# Substitutions in a nanobody designed against a molybdopterin synthase sulfur carrier subunit

Target, the sulfur carrier subunit from unclassified Candidatus Bathyarchaeota (possibly a single domain of it): MSKIKIKLLGTLKWAAGKEQQEIEAPESINVGELLESLAVNSSRMKSILGKNIIANSRPNMIILINEVEIGLLEGLNTDLLDGDTLTLIPTAHGG

Starting binder, a 114-residue nanobody: QVQLQESGGGLVQAGGSLRLSCAASGSTLSDAPMGWYRQAPGKQREFVAISAPRTIRYAGSVKGRFTISRDNAKNTVYLQMNSLEPEDTAVYYCNVLLGLTNYWGQGTQVTVSA

Co-folded model of the target and the binder:
């Protein structure tokens, strides 16, 4: 199990009801898989996240691991490791 | 509350095959990443395979021998294990991550004899 800190900013903060929390994630889970899990059983989160993850060829969100944008890493395929901080910042909503 | 139930484990000779099943109840999981992990005695739990809406991934040690699949109508994920080796001996656990909450099954024992 990996301990991951999740920071949700902007409209994601309001959709989730929390700005940040720590989770235990399965080892070797990547960013894309975590985002897909966030969208399950939450239409509000799915509305914000799902279109940008599933069908989007252009990111509509800034995604950071330990303050580094995932575009400088392996994108959505970047592994989440124990002690990582994942930060999600929606760019289309301002906020 | 999501509940996961693994089945299909057992004793098999090296070179043999087993098919594990993990049935989920309490929620529809068709979009959720679901995976298989394993833990051998005295070792840390390790990743085996994951099935997500956009990707399927395997640990290097099982790639080409194991196949993960899903039956969304039955809310069930499978692990087909071929060409089994003694090193595959472990308790196999099913996992789903929903939002930020992990759910784990109780595990099913797989024992591969030389």
């Amino acid at each position: 199990m990996s301990k991951i800190k999740i920071k949700l900013l902007g409209t994601l903060k309001w959709a989730a009801g929390k700005e940040q929390q720590e989770i235990e994630a399965p080892e070797s889970i990547n960013v894309g898989e975590l985002l897909e899990s966030l969208a399950v059983n939450s239409s509000r989160m799915k509305s914000i996240l799902g279109k940008n993850i599933i069908a989007n060829s252009r990111p509509n969100m800034i995604i950071l691991i330990n303050e580094v944008e995932i575009g400088l890493l392996e994108g959505l395929n970047t592994d989440l490791l124990d002690g990582d901080t994942l930060t999600l910042i929606p760019t289309a909503h301002g906020g | 509350q999501v509940q996961l139930q693994e089945s299909g484990g057992g004793l098999v000779q090296a070179g043999g095959s087993l098919r594990l099943s993990c049935a989920a109840s309490g929620s529809t999981l068709s979009d959720a990443p679901m995976g298989w992990y394993r833990q051998a005695p005295g070792k840390q739990r390790e990743f085996v395979a994951i099935s997500a809406p956009r990707t399927i991934r395997y640990a290097g040690s099982v790639k080409g021998r194991f196949t993960i699949s899903r039956d969304n109508a039955k809310n069930t994920v499978y692990l087909q294990m071929n060409s089994l080796e003694p090193e595959d001996t472990a308790v196999y656990y099913c996992n789903v991550l929903l939002g930020l909450t992990n759910y784990w099954g109780q595990g099913t024992q797989v024992t591969v004899s030389a």

The site centred on a target helix carrying E33, E36, S37, V40 and N41. The binder's CDR1 and CDR2 lay along this helix, CDR3 reached the neighbouring strands at I6 and I23, and framework residues met the target's M1 and P26–S28 loop.

All structures and binding effects described here were computed, not measured. Residues are numbered sequentially along each chain, without an antibody numbering scheme. Every substitution was in the binder, and each step was compared with the parent, the best design up to that point.

## The binder loops along the helix

Step 1 combined R54G and N102Q. R54 in CDR2 had grazed target E36 and I53, while N102 in CDR3 had rested against M1 and P26 and hydrogen-bonded to the E24 backbone. Predicted binding moved downward, and the variant could not be placed reliably. The longer glutamine may have misaligned the hydrogen bond, or glycine may have loosened CDR2.

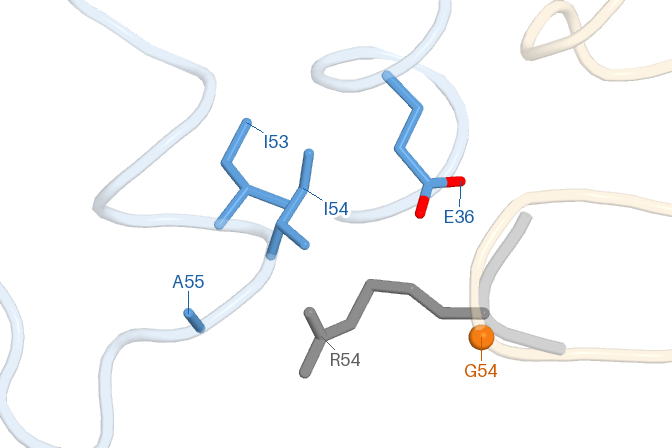
R54G overlaid on the parent's pose near target E36 and I53, with the old side chain gray, the new one orange and target residues blue. Here and below, any dashes link polar atoms that lie close in one sampled model; the discussion ignores those that don't recur across predictions.

Step 2 made I50G, at a CDR2 residue that had leaned on target E33. The variant's modelled grip was far looser than before, and no dependable pose emerged. The branched side chain probably supported both the contact and the surrounding binder surface.

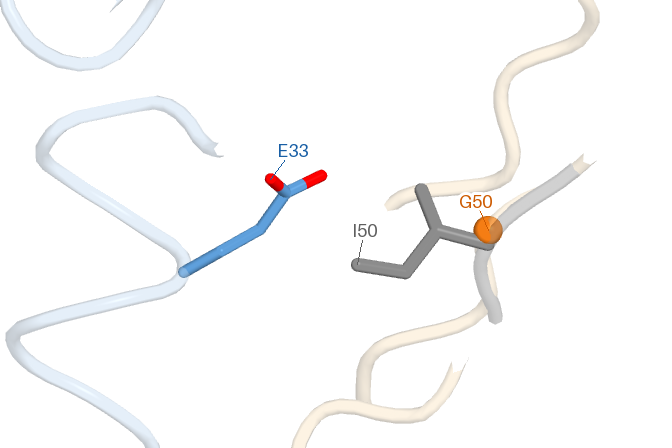
I50G overlaid on the parent's pose beside target E33.

Step 3 paired P33V with L98R. P33 in CDR1 had contacted target E33, E36 and S37, and L98 in CDR3 had contacted V40. Binding was predicted to be about the same, so the parent was retained. V33 kept only S37, while R98 still lay against V40, presumably through the aliphatic part of its side chain.

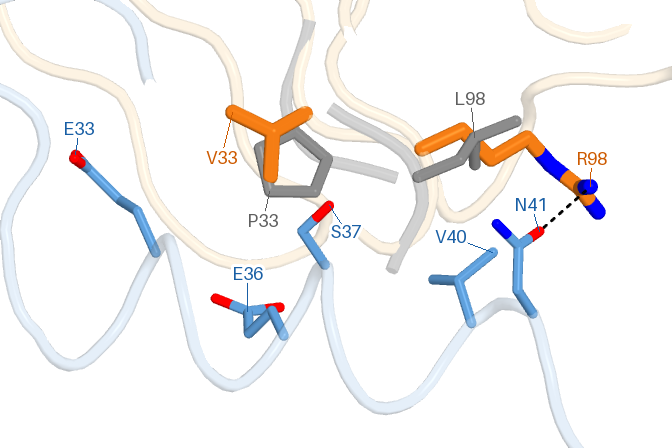
P33V and L98R with target E33, E36, S37, V40 and N41.

Step 4 made S27G, removing a CDR1 hydroxyl that had hydrogen-bonded to target N41. This was a neutral change for computed binding. G27 had no persistent target contact, suggesting that the bond had contributed little, as is common where water can replace a polar partner.

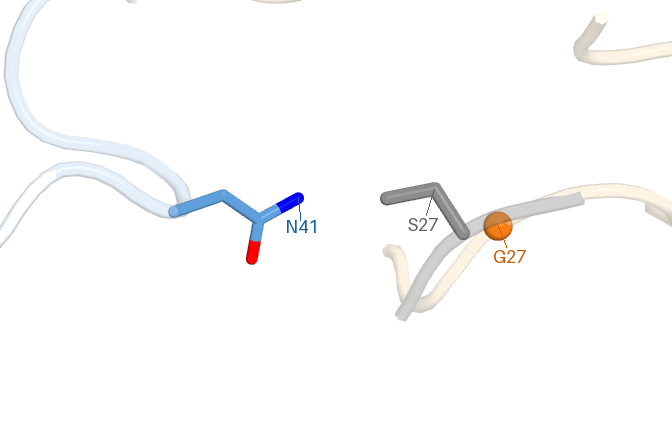
S27G beside target N41.

## Charged residues in CDR1 and CDR2

Step 5 combined T28F and R57K. T28 had skimmed target V40 and N41, and R57 had formed a salt bridge with E33 and a hydrogen bond to the S28 backbone. Predicted binding went down. F28 remained marginal, while K57 kept the backbone bond and paired with target D79 instead. Elsewhere, the bridge from binder D31 to K46 disappeared amid other gains and losses. Lysine may have replaced arginine's broad guanidinium group imperfectly, but the contacts did not single out a cause.

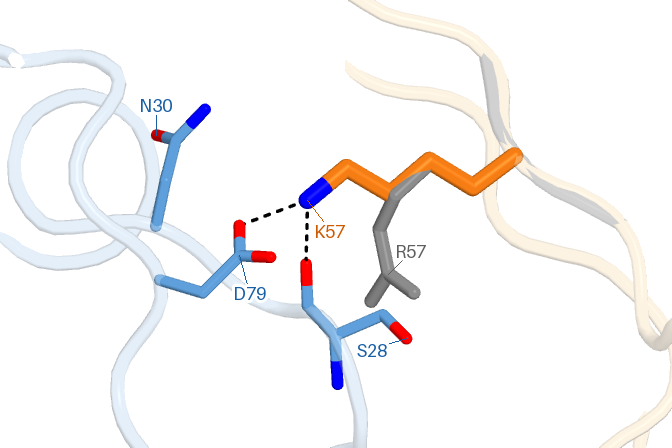
R57K near target S28, N30 and D79, with the parent overlaid on the variant's pose.

Step 6 introduced R57L at the same salt-bridging position, together with L97S at a CDR3 residue touching target S37. In the model, binding moved sharply downward, and the pose became uncertain. Leucine could supply neither charge nor a side-chain hydrogen bond, and serine offered less nonpolar surface. Either loss could have mattered.

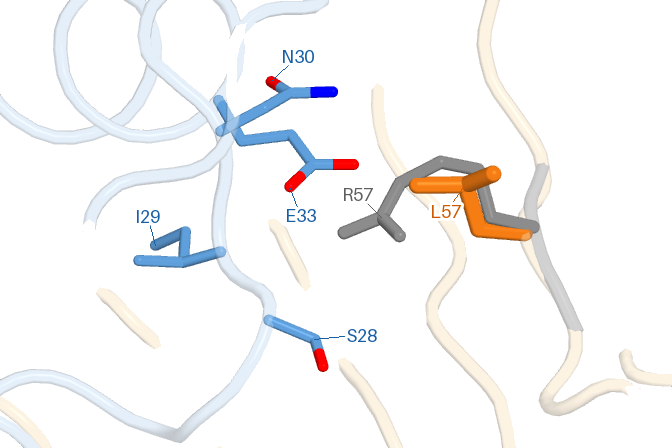
R57L overlaid on the parent's pose near target S28, N30 and E33.

Step 7 made D31E, lengthening the CDR1 acid that had paired with target K46. The predicted grip was essentially no tighter or looser than before. E31 preserved the salt bridge, the flexible lysine probably accommodating the extra methylene.

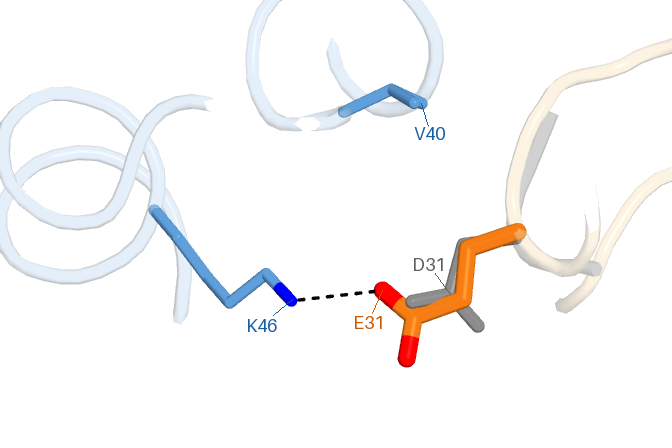
D31E with target V40 and K46.

## CDR3 and its neighbouring loops

Step 8 combined D31W, A52K and L100A. D31 had bridged to target K46, A52 had brushed E33 and E36, and L100 had nestled among I6, Q21, I23 and L38. Computed binding was much weaker, with no trustworthy pose. Alanine probably left that largely hydrophobic pocket underfilled, although the two bulky additions might also have caused crowding.

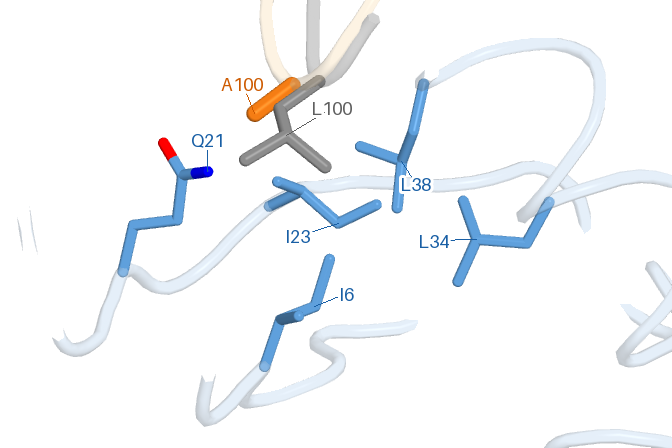
L100A with target I6, Q21, I23, L34 and L38.

Step 9 brought together S27D, R54N and N102D. S27 had bonded to target N41, R54 had lain at the edge of E36 and I53, and N102 had met M1, P26 and the E24 backbone. The combination was a large setback for predicted binding, and its placement was unresolved. Adding acids and removing an arginine plausibly increased repulsion from this glutamate-rich site. Aspartate also lacked the side-chain hydrogen-bond donor of N102.

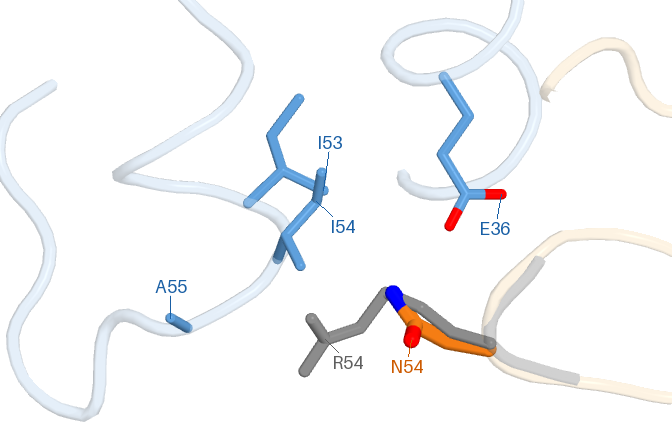
R54N overlaid on the parent's pose near target E36 and I53.

Step 10 paired P53A and L98D, whose original residues had rested on target E36 and V40, respectively. Modelled binding fell steeply, leaving no reliable pose. A short carboxylate would make a poor partner for valine, and losing proline may have relaxed CDR2, but the effects were not separated.

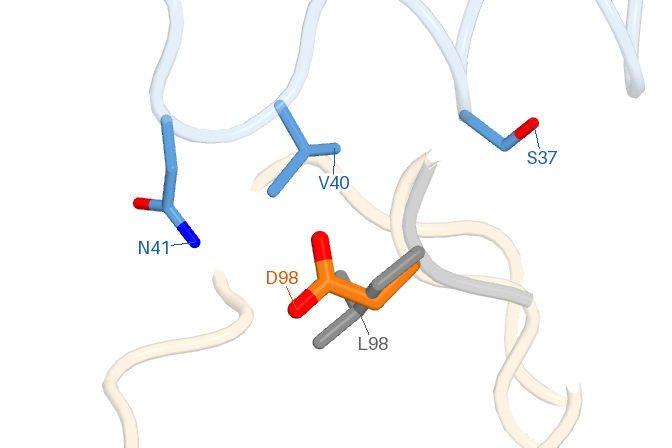
L98D with target S37, V40 and N41.

Step 11 combined I50A, at the contact with target E33, and L100N, in the pocket lined by I6, I23 and L38. Predicted binding shifted downward, again without a well-defined complex. Both substitutions reduced hydrophobic contact surface, a likely cost. Why the decline was smaller than with I50G alone remained unclear, although alanine at least retained a methyl group.

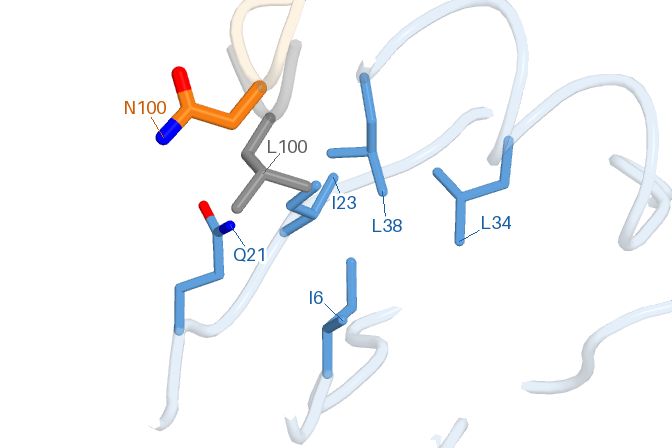
L100N with target I6, Q21, I23, L34 and L38.

Step 12 introduced A32V and L98M, at two positions touching target V40. The variant's computed grip was about unchanged, and the starting design remained the parent. Both new residues still contacted V40, and binder L97 gained a backbone hydrogen bond to S37 as minor contacts elsewhere lapsed. The surface around V40 apparently accepted nonpolar side chains of different shapes.

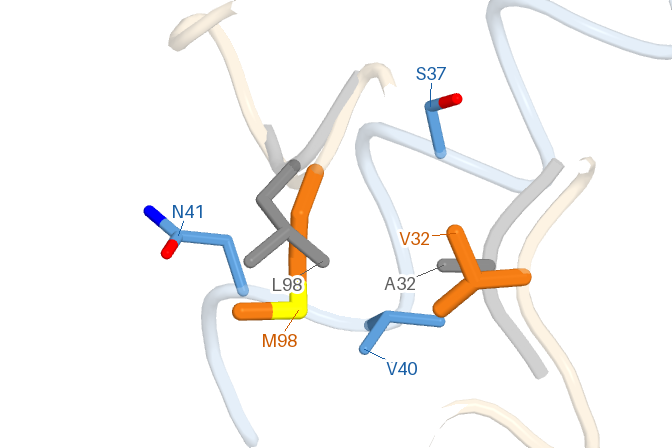
A32V and L98M with target S37, V40 and N41.

## The surface between helix and strand

Step 13 paired T28E with L97Y. T28 had been marginal to target V40 and N41, and L97 had touched only S37. Binding was predicted to be stronger, and this variant became the parent. Y97 spread across A25, P26, I29, L34 and S37, whereas E28 had no lasting contact. Binder Y37 and I50 gained contacts at the target's M1 and P26–S28 loop, while CDR1 lost those with V40, N41 and K46. The ring's broader coverage was the likelier source of the gain, though it was not tested alone.

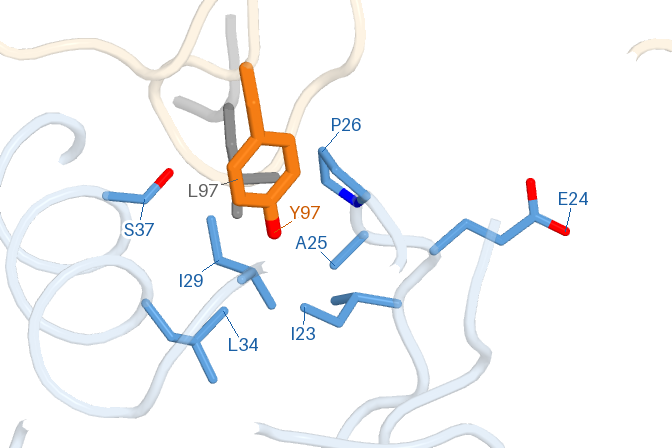
L97Y with target I23, A25, P26, I29, L34 and S37.

Step 14 made L100P. In the new parent, L100 had contacted target I23, L34, S37 and L38, with its backbone hydrogen-bonded to S37. Proline was a severe setback for modelled binding, and no credible pose remained. It lacked both leucine's reach and a backbone NH, so it probably compromised pocket filling and loop geometry together.

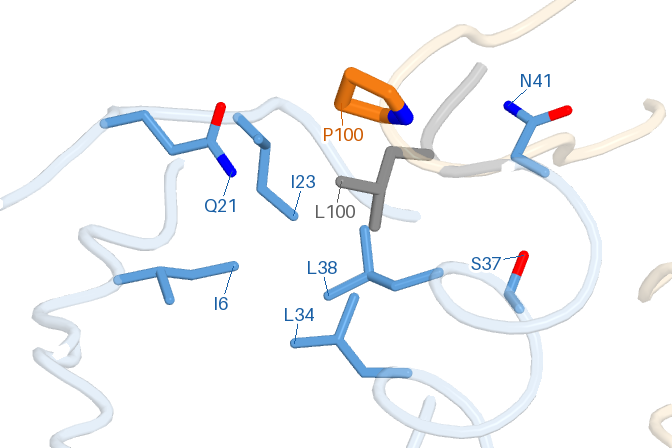
L100P with target I6, I23, L34, S37 and L38.

Step 15 combined P33R, L98P and L100E. P33 had only grazed target E33, L98 had lain against V40, and L100 had occupied its pocket. Predicted binding dropped greatly, and the binder could not be positioned with confidence. Burying a carboxylate and constraining CDR3 with proline were both plausible causes, and the effect of R33 could not be distinguished.

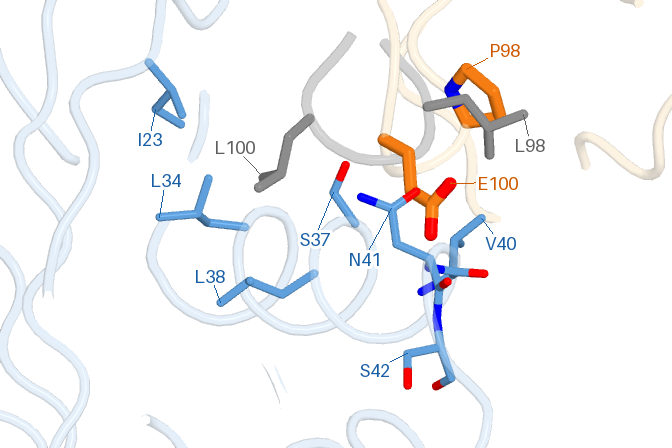
L98P and L100E overlaid on the parent's pose near target I23, L34, L38 and V40.

Step 16 made Y97F, removing the hydroxyl from the ring that had covered target A25, P26, I29, L34 and S37. Computed binding moved upward, and the substitution was carried forward. F97 kept these contacts except L34 and made a backbone hydrogen bond to S37. Binder D31 regained K46 and P33 settled against the helix, while Y37 and I50 lost their recent gains. This mostly nonpolar surface probably favored the ring without a hydroxyl that needed desolvating.

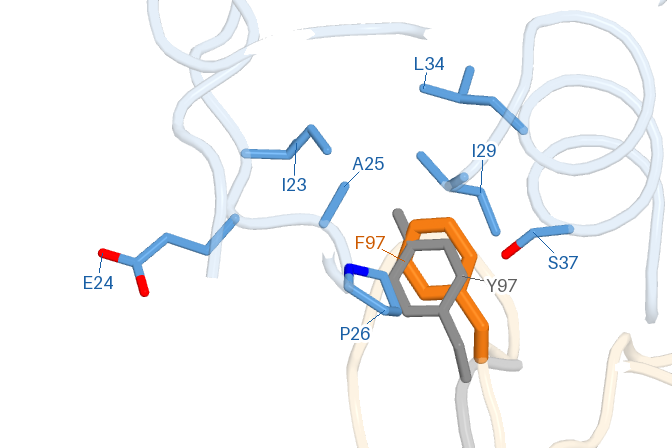
Y97F with target A25, P26, I29, L34 and S37.

## The acidic face of the helix

Step 17 paired P33E with R54S. P33 had contacted target E33, E36 and S37. R54 by then lay against L76, hydrogen-bonded to N77 and made a backbone bond to E36. The predicted grip was looser than before. The new glutamate touched P26 but sat close to the target's own E33, which S54 only brushed. Binder D31 lost K46 and approached E36. Like-charge repulsion and the loss of arginine's contacts probably both contributed.

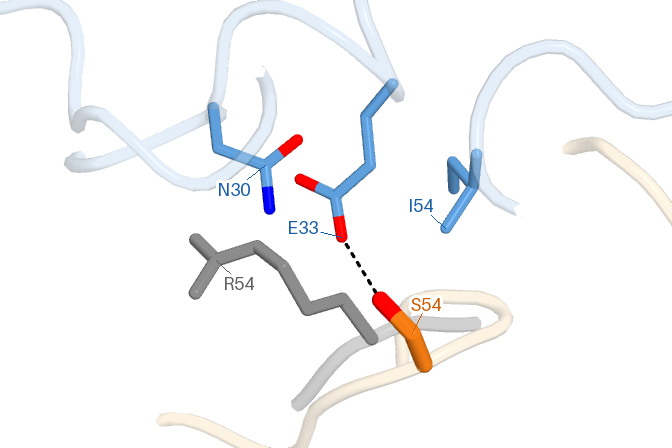
R54S near target N30, E33 and I54, with the parent overlaid on the variant's pose.

Step 18 combined D31N, T55H and L98R. D31 had bridged to target K46, T55 had scarcely reached E33, and L98 had rested on V40. Modelled binding was stronger, and all three were carried forward. H55 hydrogen-bonded to E33 and the S28 backbone, R98 kept V40, and N31 merely skirted E36. Binder Y37 and I50 recovered their extra contacts as P33 left the helix. The histidine bonds and a more positive charge could each have helped. L98R had brought no gain alongside P33V, but no substitution here was isolated.

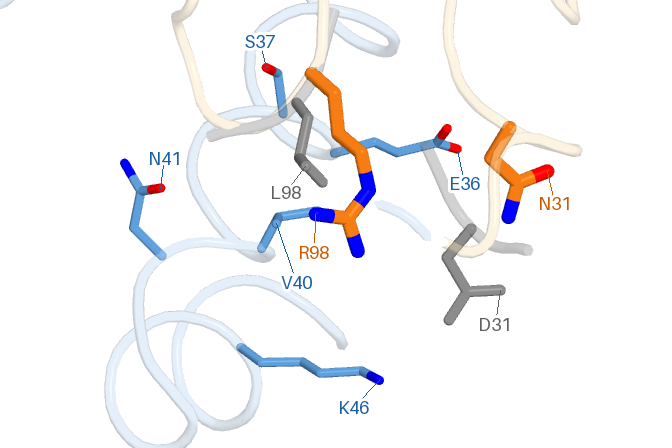
D31N and L98R with target E36, S37, V40, N41 and K46.

Step 19 made A52G, at a CDR2 residue in slight contact with target E33. Predicted binding stayed roughly where it was, and the parent was retained. G52 remained peripheral, while H55 exchanged its bond to the S28 backbone for one to N30 and R54 lost N77. The methyl group seemed to add little.

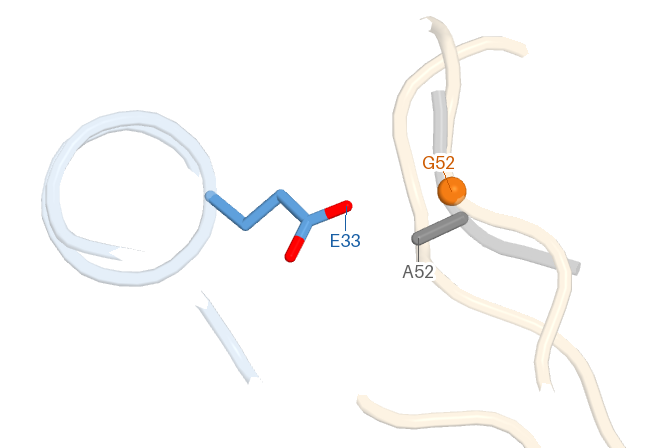
A52G beside target E33.

## The complete interface

The best design came from step 18 and carried T28E, D31N, T55H, L97F and L98R. Its interface was confidently modelled, and its predicted binding was far better than that of the starting nanobody.

Final sequence: QVQLQESGGGLVQAGGSLRLSCAASGSELSNAPMGWYRQAPGKQREFVAISAPRHIRYAGSVKGRFTISRDNAKNTVYLQMNSLEPEDTAVYYCNVFRGLTNYWGQGTQVTVSA

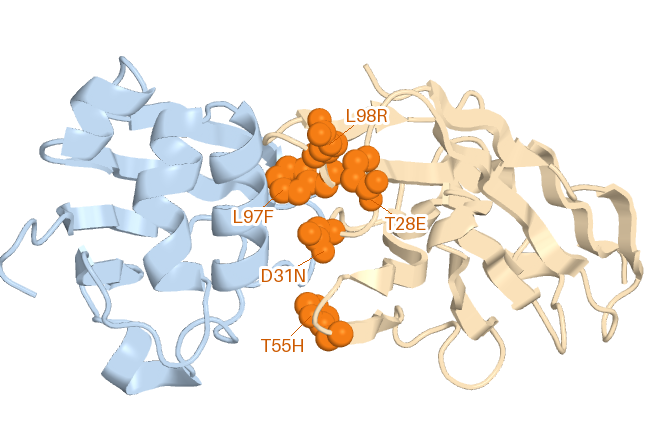
The final complex, with the target pale blue, the binder pale orange and side chains that differ from the start shown as orange spheres.

## What this target wants from a binder

The predictions favored a hydrophobic CDR3 core: phenylalanine at 97 over target A25, P26 and L34, and leucine at 100 among I6, I23 and L38, with backbone hydrogen bonds to S37. Position 98 accepted leucine, methionine or arginine against V40.

Around this core, the favored design kept I50 against target P26 and used hydrogen-bond donors and positive charge in CDR2, with R54 at N77, H55 at E33 and S28, and R57 at D79. Binder Y37, F47, N102 and W104 covered the target's M1 and E24–E27 stretch, although the framework residues were never varied. The CDR1 bonds to N41 and K46 appeared dispensable.

The clearest things to avoid were glycine at 50 and proline at 100, each tested alone. Evidence from combined substitutions also argued against small or polar residues at 100, aspartate or proline at 98, replacing R54, R57 or N102, and adding acids close to the target's glutamates.